Side-chain changes in a minibinder against TsaE

The starting design was a helical minibinder of 79 residues, modelled against the tRNA threonylcarbamoyladenosine biosynthesis protein TsaE from Actinomycetota.

Target sequence: MLHLRASSLADTHAIAAALAALSRAGDLIVLAGEMGAGKTAFAKGFGAALGVTEPITSPTFTLVHSYQAGKLTLHHADIYRLSTHNEVADLALAELLEYDGIVLIEWGDVVAGSLGDHLLVQLDAVDDDEEARVVTLSGVGPGWAARWQRVEVATGSFAC

Starting design: SNPEYVMRFVMLIVEFLDDPSAKDKVRREWEELAREVRSPKVLEVAARNPARMAEKMPEHREFFLRLARIAQRALAERQ

Computed backbone of the complex, before any changes:
């Protein structure tokens, strides 16, 4: 588990870029935090670092937007609307994970089923500082455990 | 894209579970979406998902099997 501080939007984007550089096809990244905590801002920085040139917006209507990032595809999903229907949420997650590419899920922490290997990115606002965020990173499963030292090095300038 | 269509079908299942009295509306929108989709792979998923839901939620079995059959019929038309 790593605790980071982003002092600005630019810092949030830099953290996202560092994590994107360590991400691979088949990876699941879970964004957690309250509304307004910066999940979509993180997604924009993450996608930009992968080479997405289209505007990245919240996928509220369709649950998922898919973006071409060179040879990779970024699937940006928001599954908040599934939070009261665990059976459907488990099924939807299983379908998303079968697609090649990187899956970035806002609200994925509310899903009751097993997520398997993933990176959890918890974003929290800082009282009295509208631009600052606390970013907590947790690697779940062997895929991220194997990369964890690289994650520590790549994000070390933000450690708090 | 293929994930976006799959999730549109998922959202119709959610709409039904939120309000089962809307099952005729959901069925009509399901039929419309199945006509719009050209991809056999998406239609295979659209048939598979409600078949799985029928097993998980026996109280809605007949409705979910109806949705599965609609997608299966559309899939047959693509082949």
């Amino acid at each position: 588990m790593l605790h980071l501080r982003a002092s600005s939007l630019a810092d949030t984007h830099a953290i996202a870029a560092a994590l994107a550089a360590l991400s691979r096809a088949g990876d699941l990244i879970v964004l957690a935090g309250e509304m307004g905590a910066g999940k979509t801002a993180f997604a924009k920085g993450f996608g930009a670092a992968l080479g997405v040139t289209e505007p990245i917006t919240s996928p509220t209507f369709t649950l998922v937007h898919s973006y071409q990032a060179g040879k990779l595809t970024l699937h940006h999903a928001d599954i908040y609307r599934l939070s009261t229907h665990n059976e459907v949420a488990d099924l939807a997650l299983a379908e998303l994970l079968e697609y090649d590419g990187i899956v970035l899920i806002e609200w994925g922490d509310v899903v009751a089923g097993s997520l398997g290997d993933h990176l959890l990115v918890q974003l929290d606002a800082v009282d009295d500082d509208e631009e600052a965020r606390v970013v907590t990173l947790s690697g779940v499963g062997p895929g991220w455990a194997a990369r964890w030292q690289r994650v520590e090095v790549a994000t070390g300038s933000f450690a708090c | 894209s293929n994930p976006e269509y799959v999730m549109r079908f998922v959202m119709l299942i959610v709409e039904f579970l939120d309000d089962p009295s809307a099952k005729d509306k959901v069925r009509r929108e399901w039929e419309e979406l199945a006509r719009e989709v050209r991809s056999p792979k998406v239609l295979e998923v659209a048939a598979r998902n409600p078949a799985r839901m029928a097993e998980k939620m026996p109280e809605h079995r007949e409705f979910f099997l109806r949705l599965a059959r609609i997608a299966q019929r559309a899939l047959a038309e693509r082949q």

Binder helix 1 supplied most of the interface. Its M7 lay in a hydrophobic patch formed by target L63, V64, A92 and L96. On either side, binder E4 hydrogen-bonded to the backbone of target S66, and binder D18 to target H85. Helix 3 ran along target E87, V88, L91 and E95.

All structures and binding outcomes here were computed, not measured. Each design was made from, and compared with, the best so far, called the reference.

1. D18→S seemed to hurt predicted binding. The aspartate had hydrogen-bonded to target H85, and serine, shorter and uncharged, may have been a poorer partner. The variant had no reliable pose in which to check this.

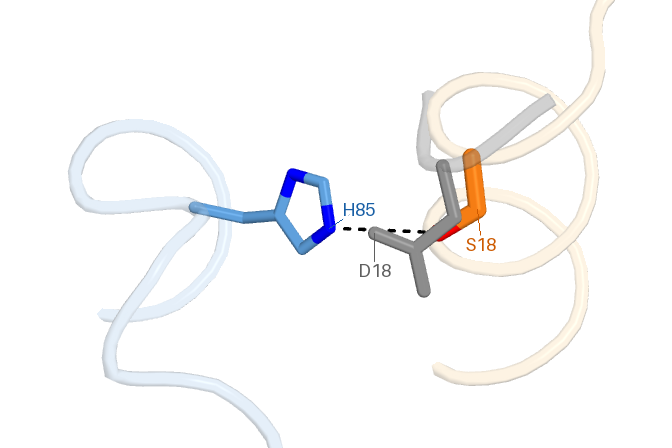
D18→S beside target H85, with the old side chain gray, the new one orange and the target's residues blue. These views use one predicted model apiece and draw its polar contacts as dashes; the discussion ignores those that don't recur across predictions.

2. The binder with L17→R and M53→Q was expected to bind less avidly than the reference. L17 had rested on target H85, and M53 on target E87, V88 and L91. Both replacements were polar, so lost hydrophobic packing was plausible, although the new pose was uncertain and neither change could be singled out.

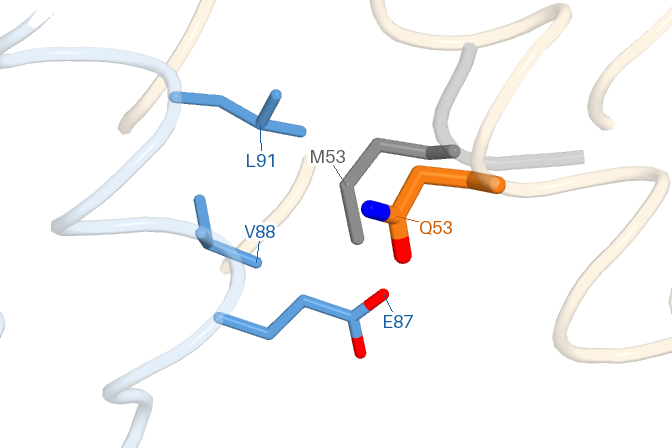
M53→Q with target E87, V88 and L91.

3. With E4→V and V6→P, modelled engagement with the target was impaired. Valine could not make E4's side-chain hydrogen bond to target S66, and proline may have distorted helix 1 where V6 had met target E95. Without a dependable pose, both explanations remained inferences.

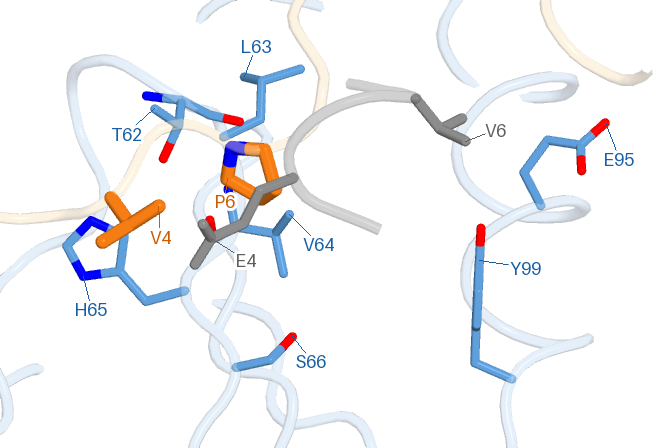
E4→V and V6→P laid onto the reference pose, near target V64, H65, S66 and E95.

4. P3→T seemed neutral for predicted binding and was not kept. Proline had leaned on target Y99, whereas threonine lay against target V64 and H75, and binder S1 gained a hydrogen bond to target S66. The new contacts apparently only balanced the old.

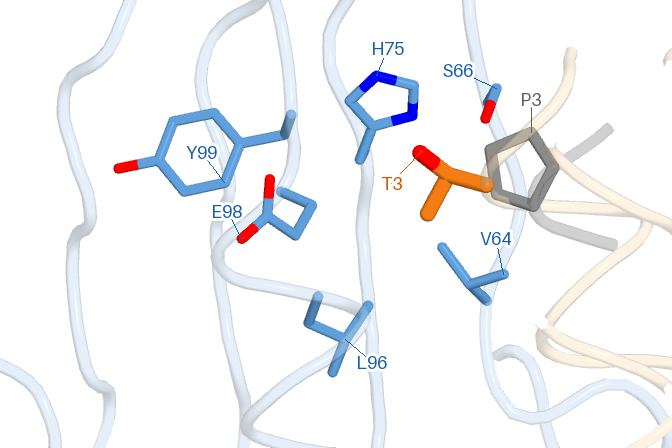
P3→T among target V64, S66, H75 and Y99.

5. The design carrying N2→V and M7→R was predicted to bind far less avidly than the reference. N2 had touched target Y99, while M7 had occupied the central hydrophobic patch. Burying a charge there was the likelier cost, but the changes came together and the variant could not be placed confidently.

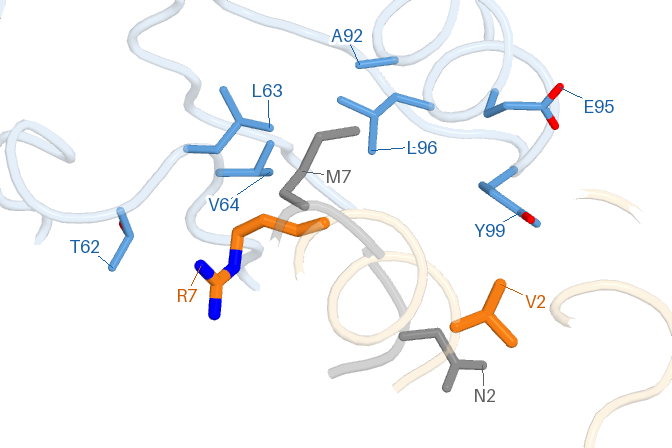
M7→R and N2→V with target L63, V64, A92, L96 and Y99.

6. When the binder took on M11→I and D18→T, its computed engagement weakened. M11 had reached target L63 and R81, and D18 had bonded to target H85. The β-branched replacements may have fitted these helical sites poorly, though no trustworthy pose emerged.

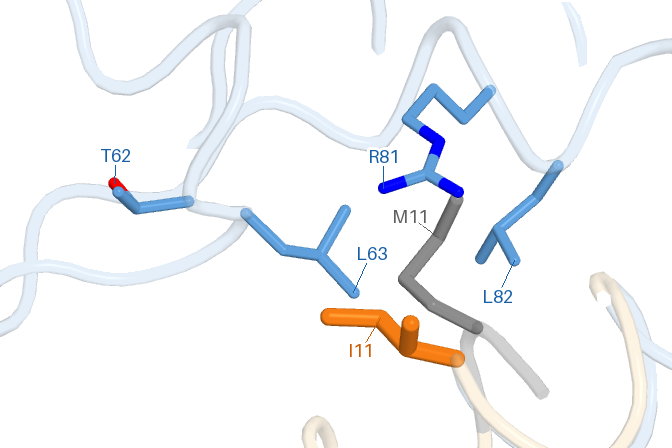
M11→I near target T62, L63, R81 and L82.

7. D18→G appeared to hurt binding in the model. Glycine left no side chain for target H85 and may also have loosened helix 1. The pose was unresolved, but this result and the serine one both suggested that the aspartate's hydrogen bond mattered.

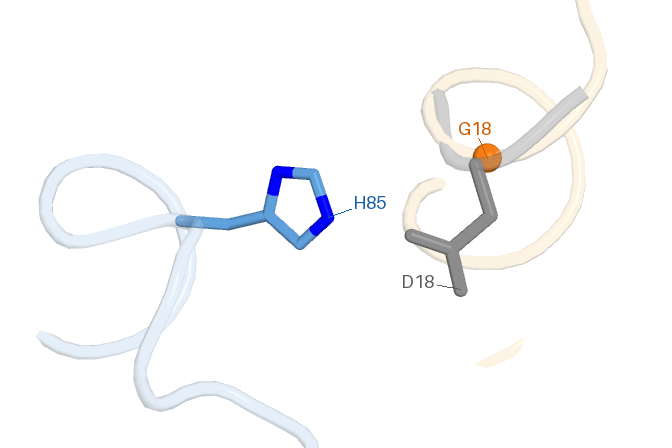
D18→G beside target H85.

8. With R48→H and N49→V, the binder was expected to bind about as avidly as the reference, which stayed in place. R48's salt bridge to target E95 dwindled to a glancing contact. V49 settled on target L91, which the asparagine had only brushed, and binder V10 met target L82. Either the added packing compensated or the bridge had contributed little.

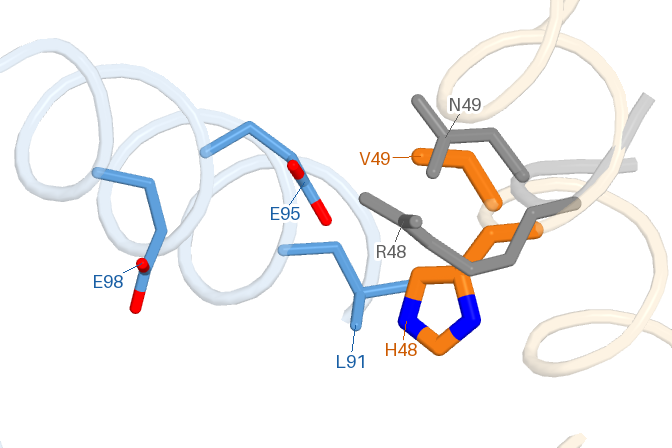
N49→V and R48→H with target L91, E95 and E98.

9. E4→S with D18→H severely impaired predicted engagement. These changes replaced the acidic side chains that had hydrogen-bonded to target S66 and H85, near opposite ends of helix 1. Disturbing both anchors could explain the large loss, although the variant's placement was uncertain.

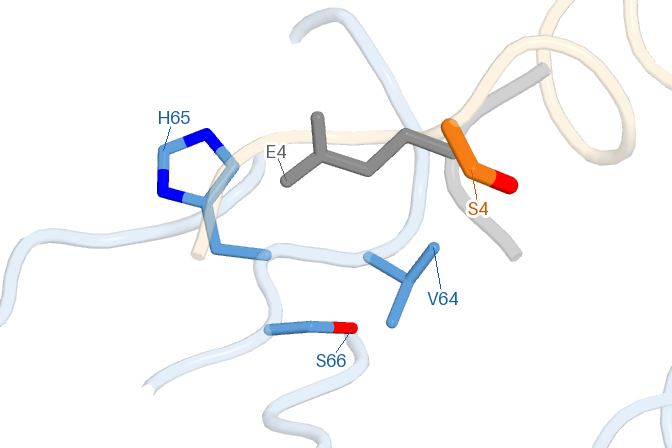
E4→S laid onto the reference pose, beside target V64, H65 and S66.

10. P3→E with L17→R seemed to hurt computed binding badly. Nonpolar residues that had rested on target Y99 and H85, respectively, became charged, and no convincing pose resulted. Both designs containing R17 had now fared poorly, casting suspicion on it without isolating it.

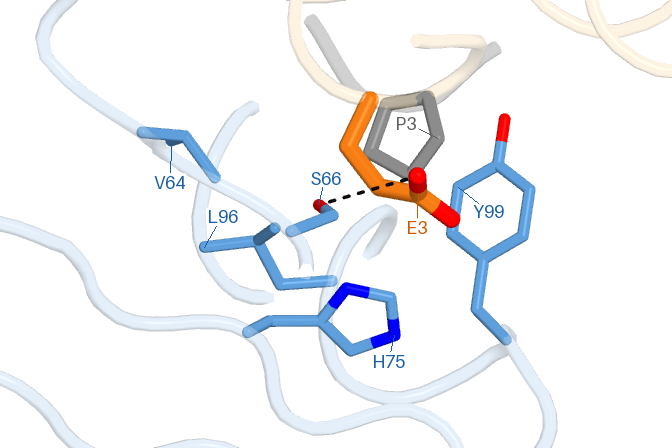
P3→E among target V64, H75, L96 and Y99.

11. The binder with N2→D and L33→E was predicted to bind more avidly, and it became the reference. D2 kept the contact with target Y99, and binder S1 gained a hydrogen bond to target S66. Position 33, in helix 2, had no lasting target contact before or after. Aspartate often stabilizes a helix's N-terminus and may have done so here, but the credit could not be divided.

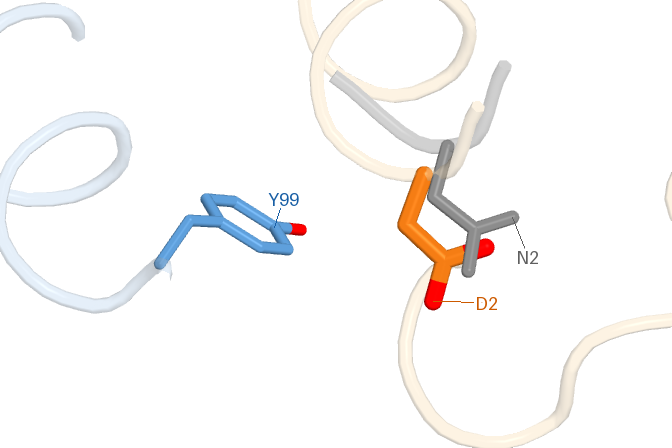
N2→D beside target Y99.

12. With P3→V, modelled engagement was enhanced, and the change was carried forward. Proline had packed against target Y99, and valine reached target V64 and L96 as well. Since the similarly shaped but polar threonine had been neutral in the starting design, this site appeared to reward hydrophobic surface.

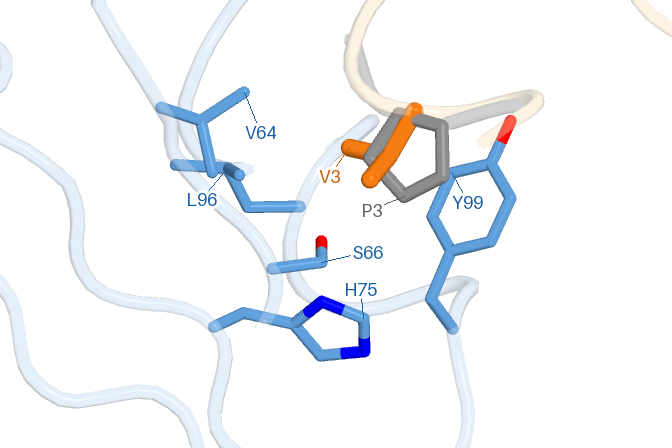
P3→V among target V64, L96 and Y99.

13. V3→P with R73→E seemed to hurt predicted binding greatly. The restored proline touched target H75 and Y99 but gave up V64 and L96, and binder V10 came off target L63. Position 73, in helix 4, made no consistent target contact either way. Lost packing probably contributed, though an indirect effect of the charge reversal remained possible.

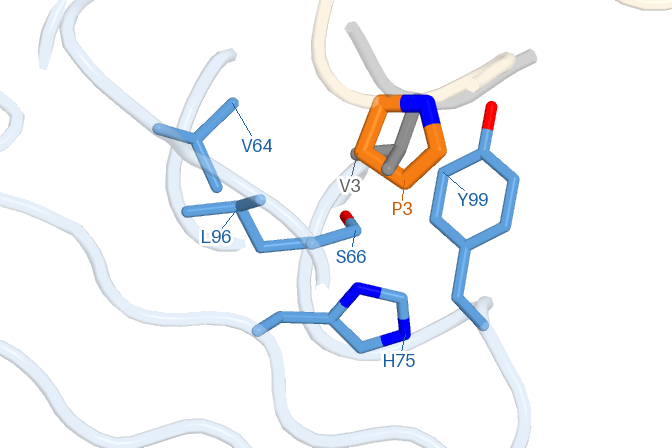
V3→P among target V64, H75, L96 and Y99.

14. The design with E4→Y and M11→E was expected to bind far less avidly than the reference. Tyrosine kept none of E4's contacts with target V64, H65 and S66. Binder S1 also lost target S66, and binder V3 lost target V64. E11 stayed against target L63 and hydrogen-bonded to its backbone, apparently too little to offset the loosened N-terminus, and its charge may have carried a cost too.

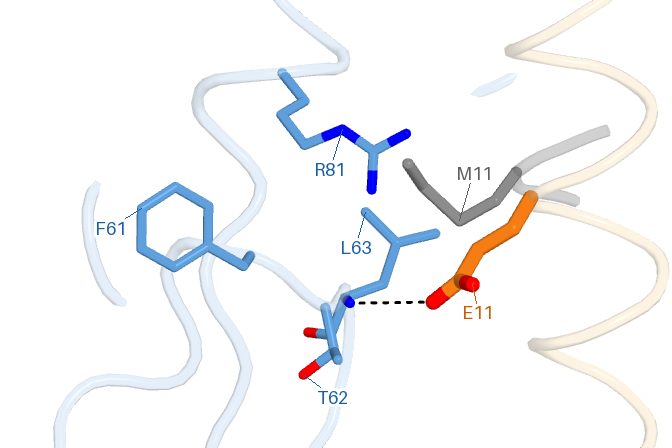
M11→E near target F61, T62, L63 and R81.

15. With V45→S and M57→H, predicted engagement was greatly enhanced, and this design became the reference. Serine hydrogen-bonded to target E95, where valine had only packed. H57, in a loop, hydrogen-bonded to target E87, which methionine had grazed. Binder N49 also bonded to target E95, and binder K41 bonded to the backbone of target E98 and lay against target Y99, although binder M53 left target V88. Giving the acidic residues polar partners probably explained the pair's gain.

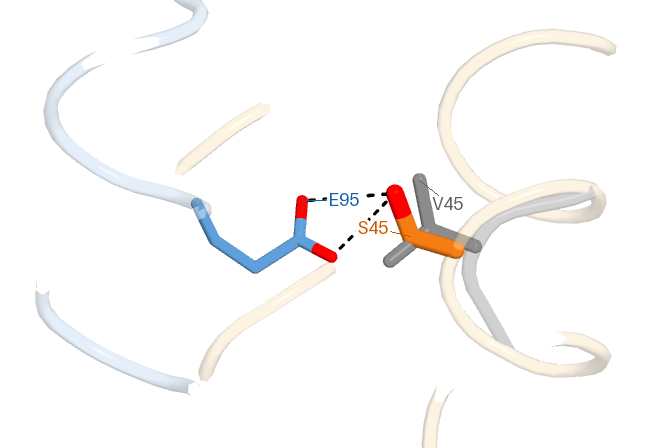
V45→S beside target E95.

16. E4→D with R48→K appeared to hurt modelled binding. Lysine preserved the salt bridge to target E95. Aspartate, one methylene shorter than glutamate, lost the hydrogen bonds that E4 now made to target H65 and S66. Binder S1 and V3 also lost target S66 and L96, respectively, so inadequate reach at position 4 was the likelier cause.

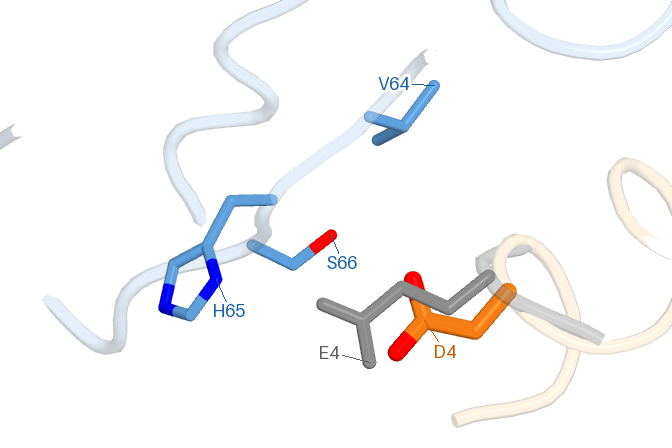
E4→D with target V64, H65 and S66.

17. The binder with S45→V and R52→K was predicted to bind far less avidly than the reference. Valine removed the hydroxyl that had bonded to target E95, whereas R52 had by now only skimmed target L91. This pointed toward position 45, though the paired changes and an unreliable pose left room for doubt.

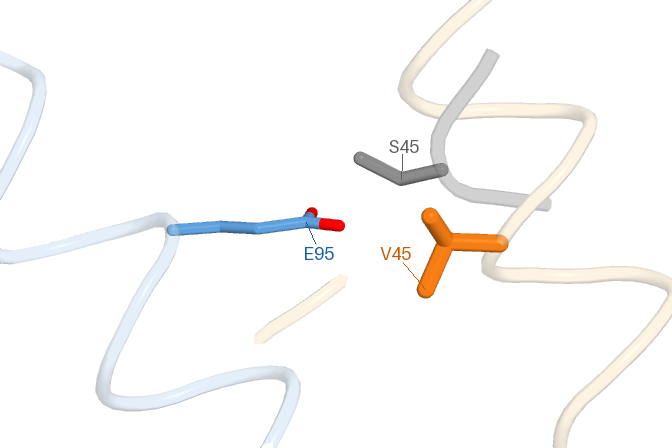
S45→V beside target E95.

18. When the binder took on E4→W and R48→A, computed engagement fell sharply. Tryptophan merely brushed target T62 and V64, forfeiting E4's hydrogen bonds, and binder S1 lost its bond to target S66. Alanine abolished the salt bridge to target E95. Aromatic bulk again seemed a poor substitute for glutamate, although either change could have contributed.

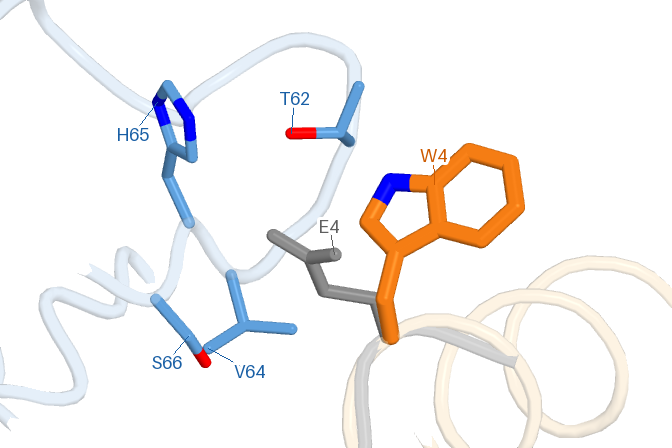
E4→W near target T62, V64, H65 and S66.

19. R48→Q seemed neutral for predicted binding, and the reference was retained. The salt bridge to target E95 disappeared, as did binder E4's hydrogen bond to target H65. The bridge therefore looked dispensable, perhaps because binder S45 and N49 already partnered that glutamate. By inference, position 4 accounted for most of the losses in designs 16 and 18.

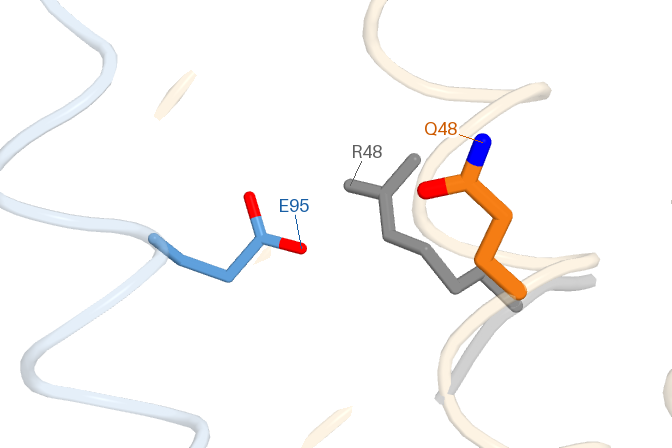
R48→Q beside target E95.

The best design overall was design 15, which carried N2→D, P3→V, L33→E, V45→S and M57→H. Its interface was modelled with confidence, and its predicted binding was far better than the starting design's.

Final design: SDVEYVMRFVMLIVEFLDDPSAKDKVRREWEEEAREVRSPKVLESAARNPARMAEKHPEHREFFLRLARIAQRALAERQ

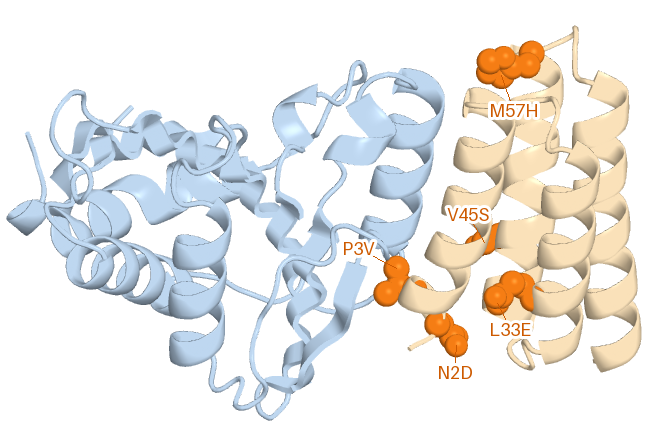
The final complex, with the target pale blue, the binder pale orange and side chains that differ from the start as orange spheres.

For this target, the predictions favored a hydrophobic center flanked by hydrogen bonds. On binder helix 1, that meant nonpolar V3, M7, V10 and M11 over the patch around target L63, V64 and L96, with valine at position 3 supported by a single change. It also meant a glutamate at position 4, long enough to reach the backbone of target S66, and an aspartate at position 18 for target H85. Along helix 3 and the following loop, the predictions favored hydrogen-bond donors for target E95 and E87, supplied together by binder S45 and H57, while binder position 48 tolerated losing its charge.

The predictions argued against shrinking binder D18. On the less direct evidence of paired changes, they also disfavored shorter or aromatic residues at binder position 4, proline at 6, charges at 7, 11 or 17, and a return to valine at 45.